Interviewer: The target is the UPF0346 protein SAMN05216565_103465, from Bacilli: MRKSFYHYMLRYRNEKGKDDLSKFANNLYLDHGFPKNIYDYHEISTYLEFNGHYLDTMTIFDHAWELYQNDQE

The starting nanobody, numbered sequentially, is: EVQLQASGGGLVQPGGSLRLSCAASGITVSTYVMSWYRQAPGKQREVVATIIPSGKTMYQDSVEGRFTISRDMAKNTVYLQMNSLKPEDTAVYFCNARKYGRPSFRYWGQGTQVTVSS

A model of the two together, with the target as the first chain:
Amino acid sequence: MRKSFYHYMLRYRNEKGKDDLSKFANNLYLDHGFPKNIYDYHEISTYLEFNGHYLDTMTIFDHAWELYQNDQE
Amino acid sequence: EVQLQASGGGLVQPGGSLRLSCAASGITVSTYVMSWYRQAPGKQREVVATIIPSGKTMYQDSVEGRFTISRDMAKNTVYLQMNSLKPEDTAVYFCNARKYGRPSFRYWGQGTQVTVSS
Repeated sequence: MRKSFYHYMLRYRNEKGKDDLSKFANNLYLDHGFPKNIYDYHEISTYLEFNGHYLDTMTIFDHAWELYQNDQE
Repeated sequence: EVQLQASGGGLVQPGGSLRLSCAASGITVSTYVMSWYRQAPGKQREVVATIIPSGKTMYQDSVEGRFTISRDMAKNTVYLQMNSLKPEDTAVYFCNARKYGRPSFRYWGQGTQVTVSS
């Protein structure tokens, strides 16, 4: 079974990290409303557009999504 | 070439209605995440309404129940029906299309001005 995007991103958690991926992972972990078991890009990206104010730009999410997709290959 | 042509803005009194249109070419609206954003002077651009390929919709809390996003597949057009307009809805409204790819694709239309004033 594939990991969800949420569970995949946990690998980038680093409370001292200042890079975009670490900051995203840290905030994602704290976002209790995040749909942890959704696999669909469109649903996750839409959630983040409305609720992901902790992201400076959606480009950060798109890069993380690319990493997620590539690591499942 | 991708083009998103937003139209339908105008001046309207509080309580009034407007219907915005986003005619798309170069993409098929049914396979993209289609959104309306708005930007008021001095404020950041914010998402207002979104429809995803499956047909599911999401709205900003302040417009839910008043605005409806929809698609016409035959015309390759996305709409935003805006009812019960308030002065706080005054903004430039933008159509946006996005689709996951490698890299992801994002396209913006030019804005259409909506002004709600007595």

Designer: All structures and binding effects here are computed, not measured, and may be mistaken.

Interviewer: The nanobody's Met58, in CDR2, rests on the target's Thr46 and Phe50. Its Arg98, in CDR3, hydrogen-bonds to Ser45 and Thr46 and lies against Glu49. Does the M58Y, R98Y variant gain or lose affinity?

Designer: It gains predicted affinity and becomes the best design so far. Tyr58 keeps the same partners, while Tyr98 hydrogen-bonds to the target's Tyr41. The binder's Tyr100 adds hydrogen bonds to His42 and Glu66, though its Tyr37 loses one to Glu49. Aromatic rings may suit this helical surface, but neither change can be credited alone.

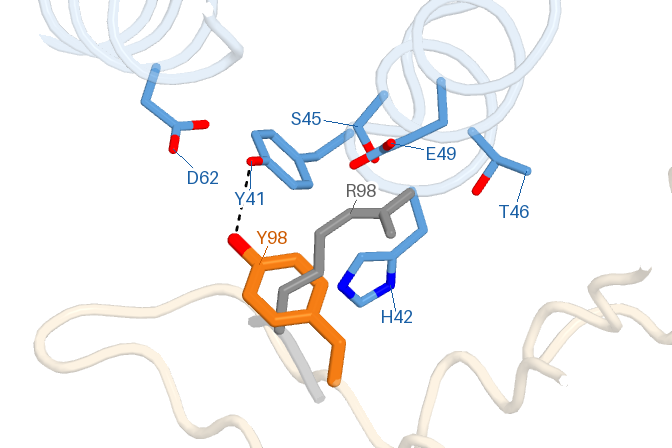
R98Y is shown near the target's Tyr41, Ser45 and Glu49, with the old side chain gray, the new one orange and target residues blue. The close-ups each come from a single predicted structure, whose polar contacts are dashed; the discussion ignores those that don't recur across predictions.

Interviewer: In CDR2, Pro53 only grazes the target's His42, while Tyr58 lies on Thr46 and Phe50. Is P53Y with Y58N a weaker or stronger partner?

Designer: Much weaker, the prediction suggests, and no reliable pose emerges. A small, polar asparagine probably covers Phe50 poorly, although the bulk added at 53 could also matter.

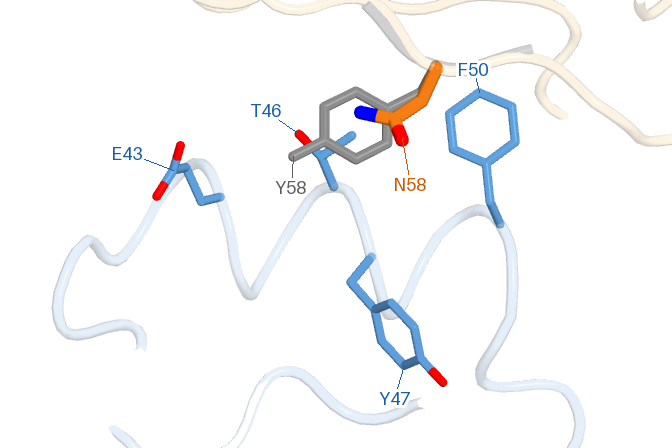
Y58N is shown beside the target's Thr46, Tyr47 and Phe50.

Interviewer: What would you expect from Y58Q with Y59I? The binder's Tyr58 sits on Thr46 and Phe50, and its Tyr59 just brushes Phe50.

Designer: Probably far weaker binding, with no dependable placement. Again a polar amide replaces the ring at 58, which hints that this patch prefers a hydrophobic partner.

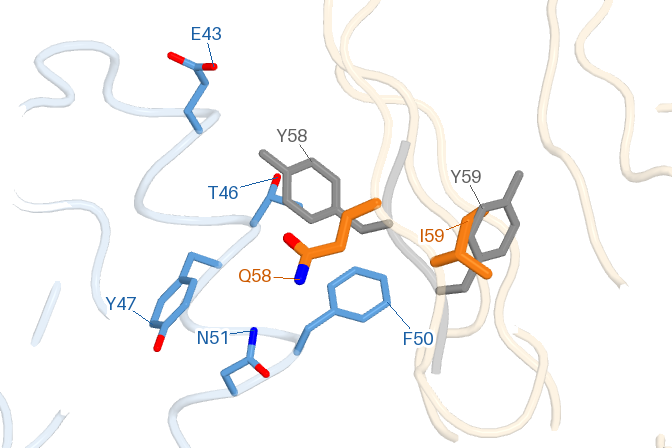
Y58Q and Y59I are shown near the target's Thr46 and Phe50.

Interviewer: Y59G removes that marginal Phe50 contact. Y100E replaces a CDR3 ring that lies against the target's Tyr41, His42 and Trp65 and hydrogen-bonds to His42 and Glu66. Does this variant retain less affinity than the best design so far?

Designer: Yes, far less is predicted, and its position is uncertain. Glutamate gives up aromatic packing and brings negative charge toward the target's Asp62 and Glu66. Glycine may also loosen the binder's backbone.

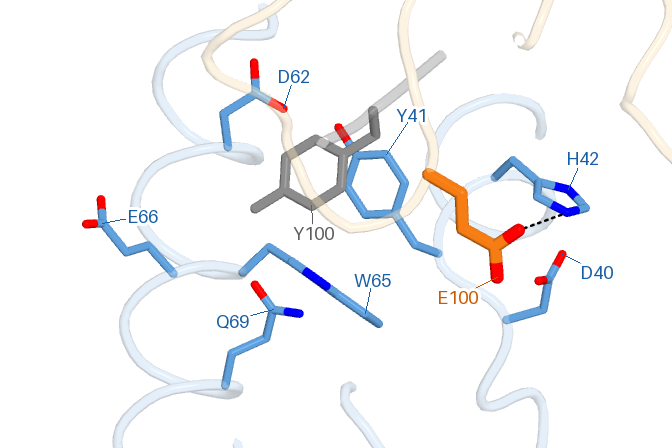
Y100E is shown among the target's Tyr41, Asp62, Trp65 and Glu66.

Interviewer: Take the same two tyrosines, with those same contacts, and make Y59L and Y100F. A stronger binder or a weaker one?

Designer: A weaker one in the model, though less drastically. Leu59 still skims Phe50. Phe100 packs against Tyr41, Asp62, Trp65 and Glu66, but both hydrogen bonds disappear. Keeping the ring may preserve the pose, while the missing hydroxyl may explain some of the loss.

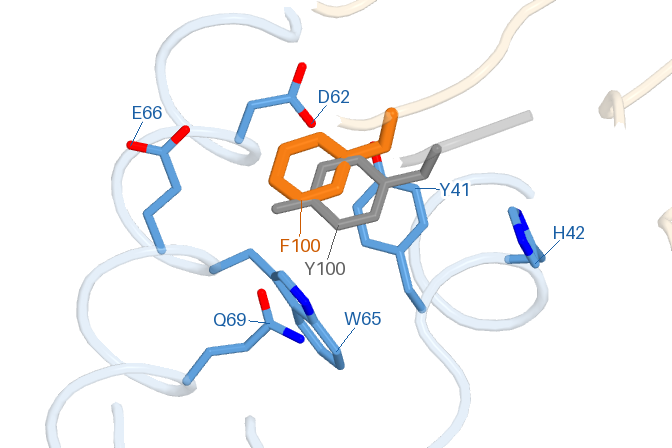
Y100F is shown beside the target's Tyr41, Trp65 and Glu66.

Interviewer: The binder still has Pro53 glancing off His42 and Tyr58 on Thr46 and Phe50. Tell me whether P53Q with Y58F gains or loses affinity.

Designer: It gains computed affinity, and both changes carry forward. Gln53 packs and hydrogen-bonds with the target's His42, and Phe58 reaches Tyr47 as well as Thr46 and Phe50. Either the new bond or the more hydrophobic ring could be responsible.

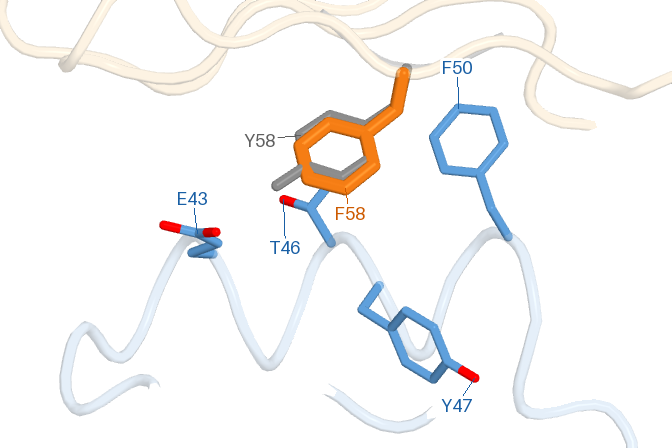
Y58F is shown with the target's Thr46, Tyr47 and Phe50.

Interviewer: Thr31, in CDR1, has no lasting target contact, and Phe58 covers Thr46, Tyr47 and Phe50. Is T31S with F58Y a weaker or stronger partner?

Designer: Far weaker, by prediction, with no convincing pose. The contacts don't explain it, since Tyr58 is accommodated in an earlier design and Thr31 holds nothing steadily.

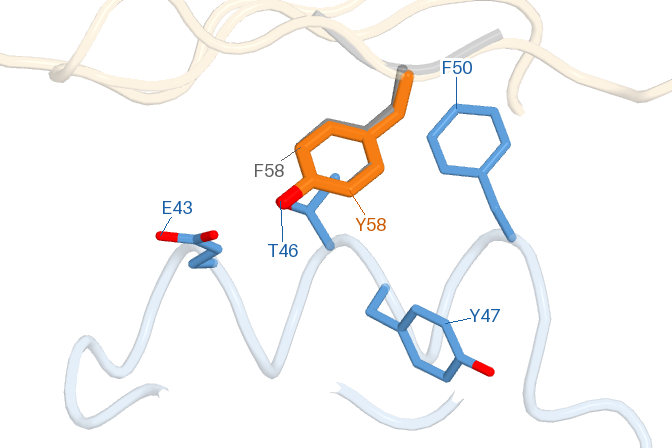
F58Y is shown next to the target's Thr46, Tyr47 and Phe50.

Interviewer: What should T31S, Q53P and G101P do together? Gln53 bonds to and leans on the target's His42, while Thr31 and CDR3's Gly101 make no steady contact.

Designer: Probably strengthen binding, so this becomes the best design so far. Ser31 stays clear of the target, Pro53 packs on His42, and Pro101 grazes Asp62. The binder's Tyr98 gains a hydrogen bond to Ser45, and Tyr37 regains Glu49. Proline may stiffen CDR3 in a useful shape, though its effect isn't isolated. Ser31 is evidently tolerable here.

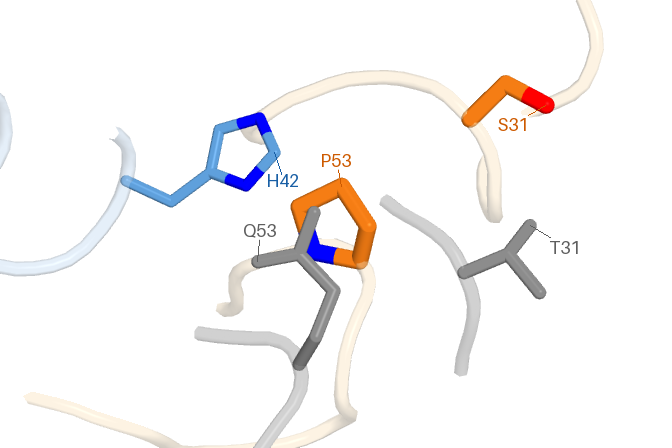
Q53P and T31S are shown with the target's His42.

Interviewer: The binder's Ile52 touches His42, Tyr98 bonds to Ser45 and lies along Glu49, and Tyr100 rests on Tyr41, Asp62 and Trp65. Does I52N, Y98A, Y100W retain less affinity?

Designer: Yes, much less is expected, and no clear binding arrangement appears. Alanine may leave a gap, tryptophan may crowd its site, and asparagine is more polar than isoleucine. Their effects can't be separated.

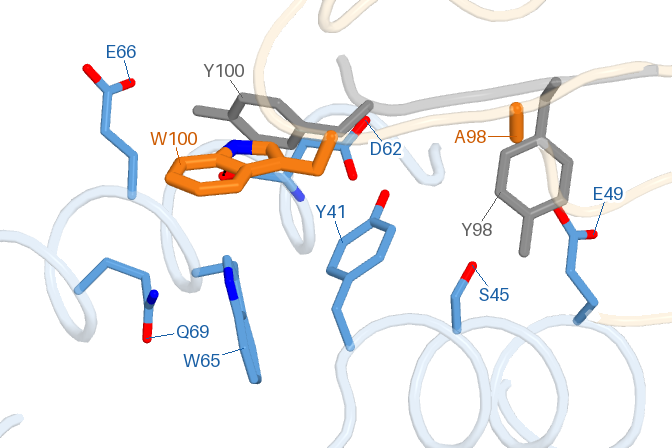
Y100W and Y98A are shown near the target's Tyr41, Ser45, Glu49 and Trp65.

Interviewer: Phe58 covers Thr46 and Phe50. CDR3's Arg102 now forms salt bridges with the target's Glu49 and Asp62, hydrogen-bonds to Tyr41 and Ser45, and touches the target's Met58. Its backbone bonds to Thr59 and Asp62. Is F58M with R102P stronger or weaker?

Designer: Far weaker, as modelled. The binder's Met58 keeps its patch and adds Tyr47, but Pro102 merely rests on Asp62, and Tyr98 loses its packing. Proline has neither a positive charge nor a backbone NH, so the lost network is the likelier cause.

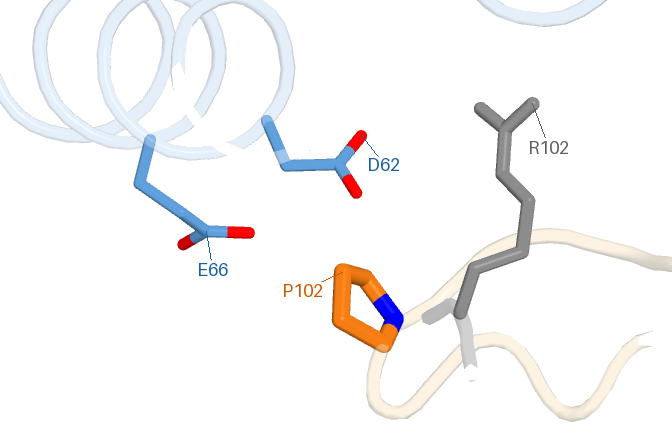
R102P is shown near the target's Asp62 and Glu66, with the old binder laid onto the new pose.

Interviewer: Now R102P, replacing that same well-connected arginine, comes with F105E, at a CDR3 position without stable target contact. Is affinity gained or lost?

Designer: A great deal is lost in the prediction. Neither new residue holds the target, and Tyr98 and Tyr100 both lose some packing. The shared R102P points toward the arginine, although extra negative charge may also suit this acidic surface poorly.

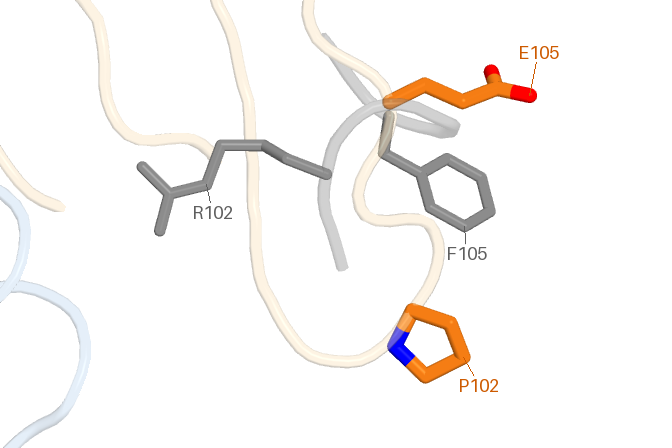
R102P and F105E are shown with the old binder laid onto the new pose and no target residue near enough to draw.

Interviewer: CDR1's Val33 sits against the target's His42, and Tyr100 against Tyr41, Asp62 and Trp65. Is V33I with Y100N a weaker or stronger partner?

Designer: Much weaker, it appears from the model, which finds no trustworthy pose. Asparagine probably can't replace a broad ring between the target's aromatics, and isoleucine might crowd His42.

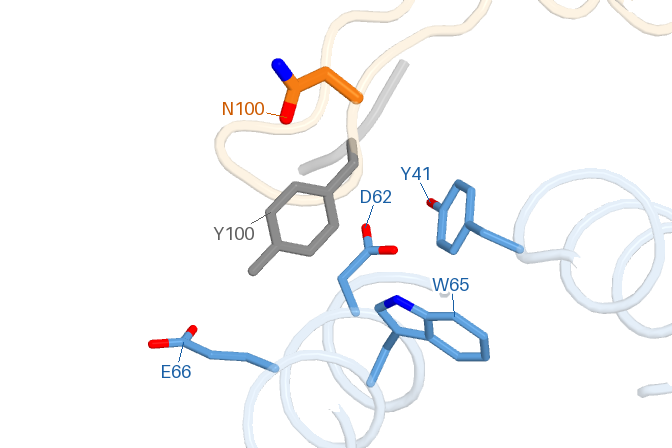
Y100N is shown beside the target's Tyr41, Asp62 and Trp65.

Interviewer: CDR2's Lys56 makes a salt bridge with the target's Glu43, and Tyr98 engages Ser45 and Glu49. What would you expect from K56S with Y98I?

Designer: Probably a severe weakening, and the docking is unresolved. Serine removes the charge pairing, and isoleucine has no hydroxyl to offer Ser45. Either could contribute.

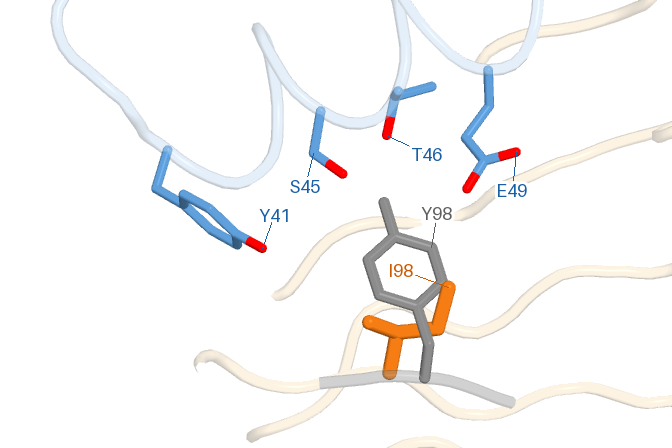
Y98I is shown near the target's Tyr41, Ser45 and Glu49.

Interviewer: With Val33 on His42 and Arg102 bridging Glu49 and Asp62, does V33Y with R102Y retain less affinity?

Designer: Yes, far less is computed, without a settled pose. Tyrosine can hydrogen-bond but can't form those salt bridges, and a ring at 33 may be too large.

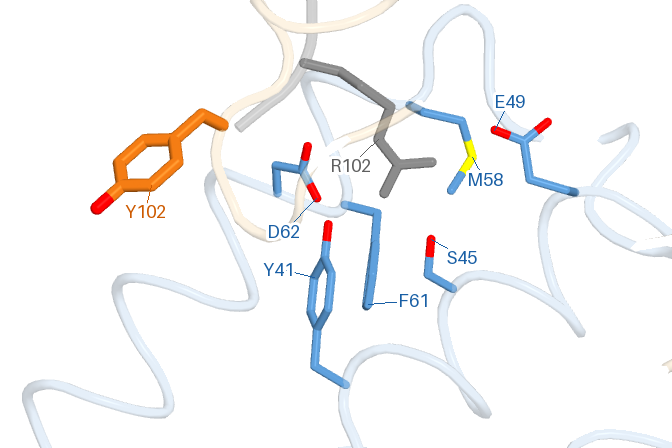
R102Y is shown near the target's Glu49 and Asp62, with the variant laid onto the earlier design's pose.

Interviewer: Y98R replaces the ring on Ser45 and Glu49, and R102F replaces the arginine between Glu49 and Asp62. A stronger binder or a weaker one?

Designer: A much weaker one, by prediction. Arg98 hydrogen-bonds to Ser45 and Thr46, but Phe102 hardly reaches Asp62. Arginine at 98 doesn't recreate the salt bridges, so where the charge sits seems to matter.

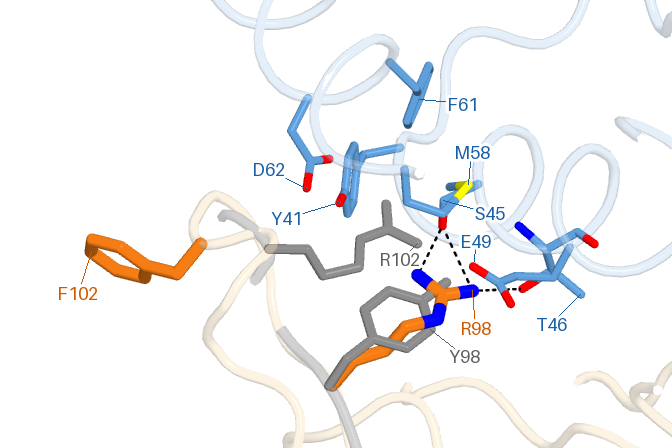
R102F and Y98R are shown among the target's Ser45, Thr46, Glu49 and Asp62.

Interviewer: Lys56 pairs with Glu43, and Tyr98 meets Ser45 and Glu49. Tell me whether K56H with Y98T gains or loses affinity.

Designer: It loses predicted affinity heavily. His56 hydrogen-bonds to Glu43 in place of the salt bridge, while Thr98 makes no lasting contact. Threonine has a hydroxyl but is probably too short to use it here.

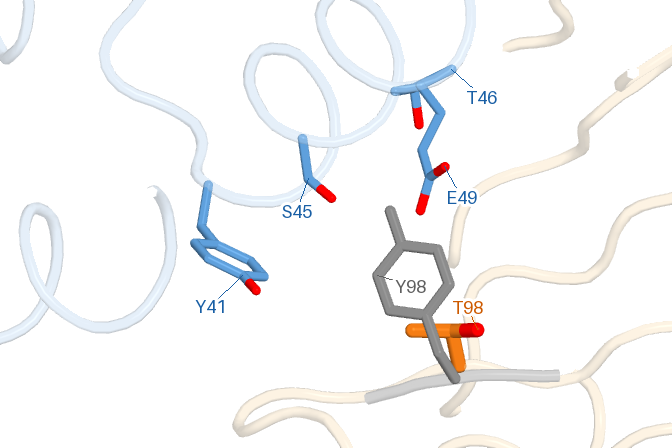
Y98T is shown beside the target's Ser45, Thr46 and Glu49.

Interviewer: The binder's Tyr98 bonds to Ser45, and its Tyr100 lies on Tyr41, Asp62 and Trp65. Is Y98F with Y100L a weaker or stronger partner?

Designer: Far weaker, the computation suggests, with no credible pose. One position loses its hydroxyl and the other its ring, so hydrophobic bulk alone seems insufficient.

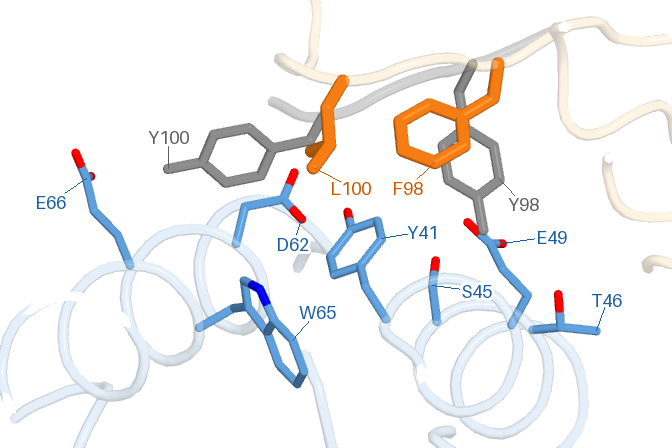
Y98F and Y100L are shown near the target's Tyr41, Ser45 and Trp65.

Interviewer: Phe58 rests on Thr46 and Phe50, and Arg102 links Glu49 and Asp62. What would you expect from F58K with R102F?

Designer: Probably much weaker binding, and its placement can't be trusted. This puts a charge on the hydrophobic patch and removes one from the acidic site, plausibly mismatching both.

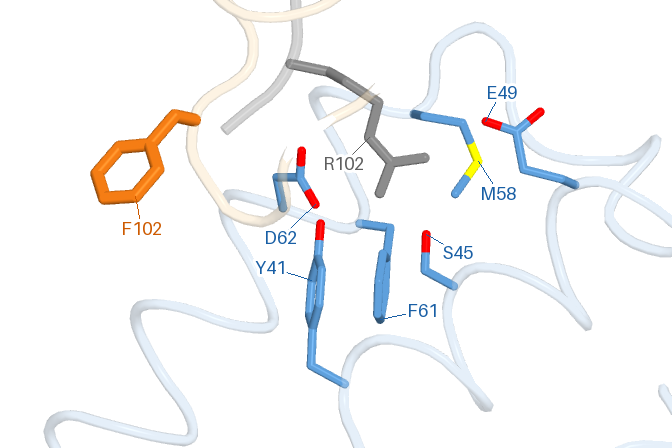
R102F is shown near the target's Glu49 and Asp62, with the variant laid onto the earlier design's pose.

Interviewer: Which design is best overall?

Designer: The one carrying T31S, M58F, R98Y and G101P relative to the start. It is predicted to bind far better, with a confidently modelled interface: EVQLQASGGGLVQPGGSLRLSCAASGITVSSYVMSWYRQAPGKQREVVATIIPSGKTFYQDSVEGRFTISRDMAKNTVYLQMNSLKPEDTAVYFCNAYKYPRPSFRYWGQGTQVTVSS

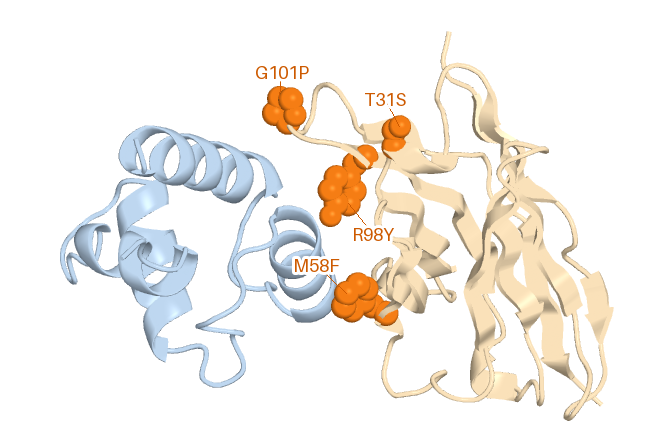
The final complex shows the target in pale blue, the binder in pale orange and the changed side chains as orange spheres.

Interviewer: What does this target want from a binder?

Designer: The predictions favor arginine at binder position 102, between the target's Glu49 and Asp62, perhaps helped by proline at 101. They favor tyrosine at 98, bonding to Ser45, and at 100, against Tyr41 and Trp65. Phenylalanine at 58 covers the target's Thr46 and Phe50, alongside the binder's Val47 and Thr50. Compact, nonpolar Val33, Ile52 and Pro53 meet the target's His42. The binder's Lys56 pairs with Glu43, and its Tyr37 and Arg106 hold Glu49.

They disfavor polar or charged side chains at 58, small or aliphatic ones at 98 and 100, added acids in CDR3, and losing Arg102. Every variant combines changes, so these preferences remain inferences.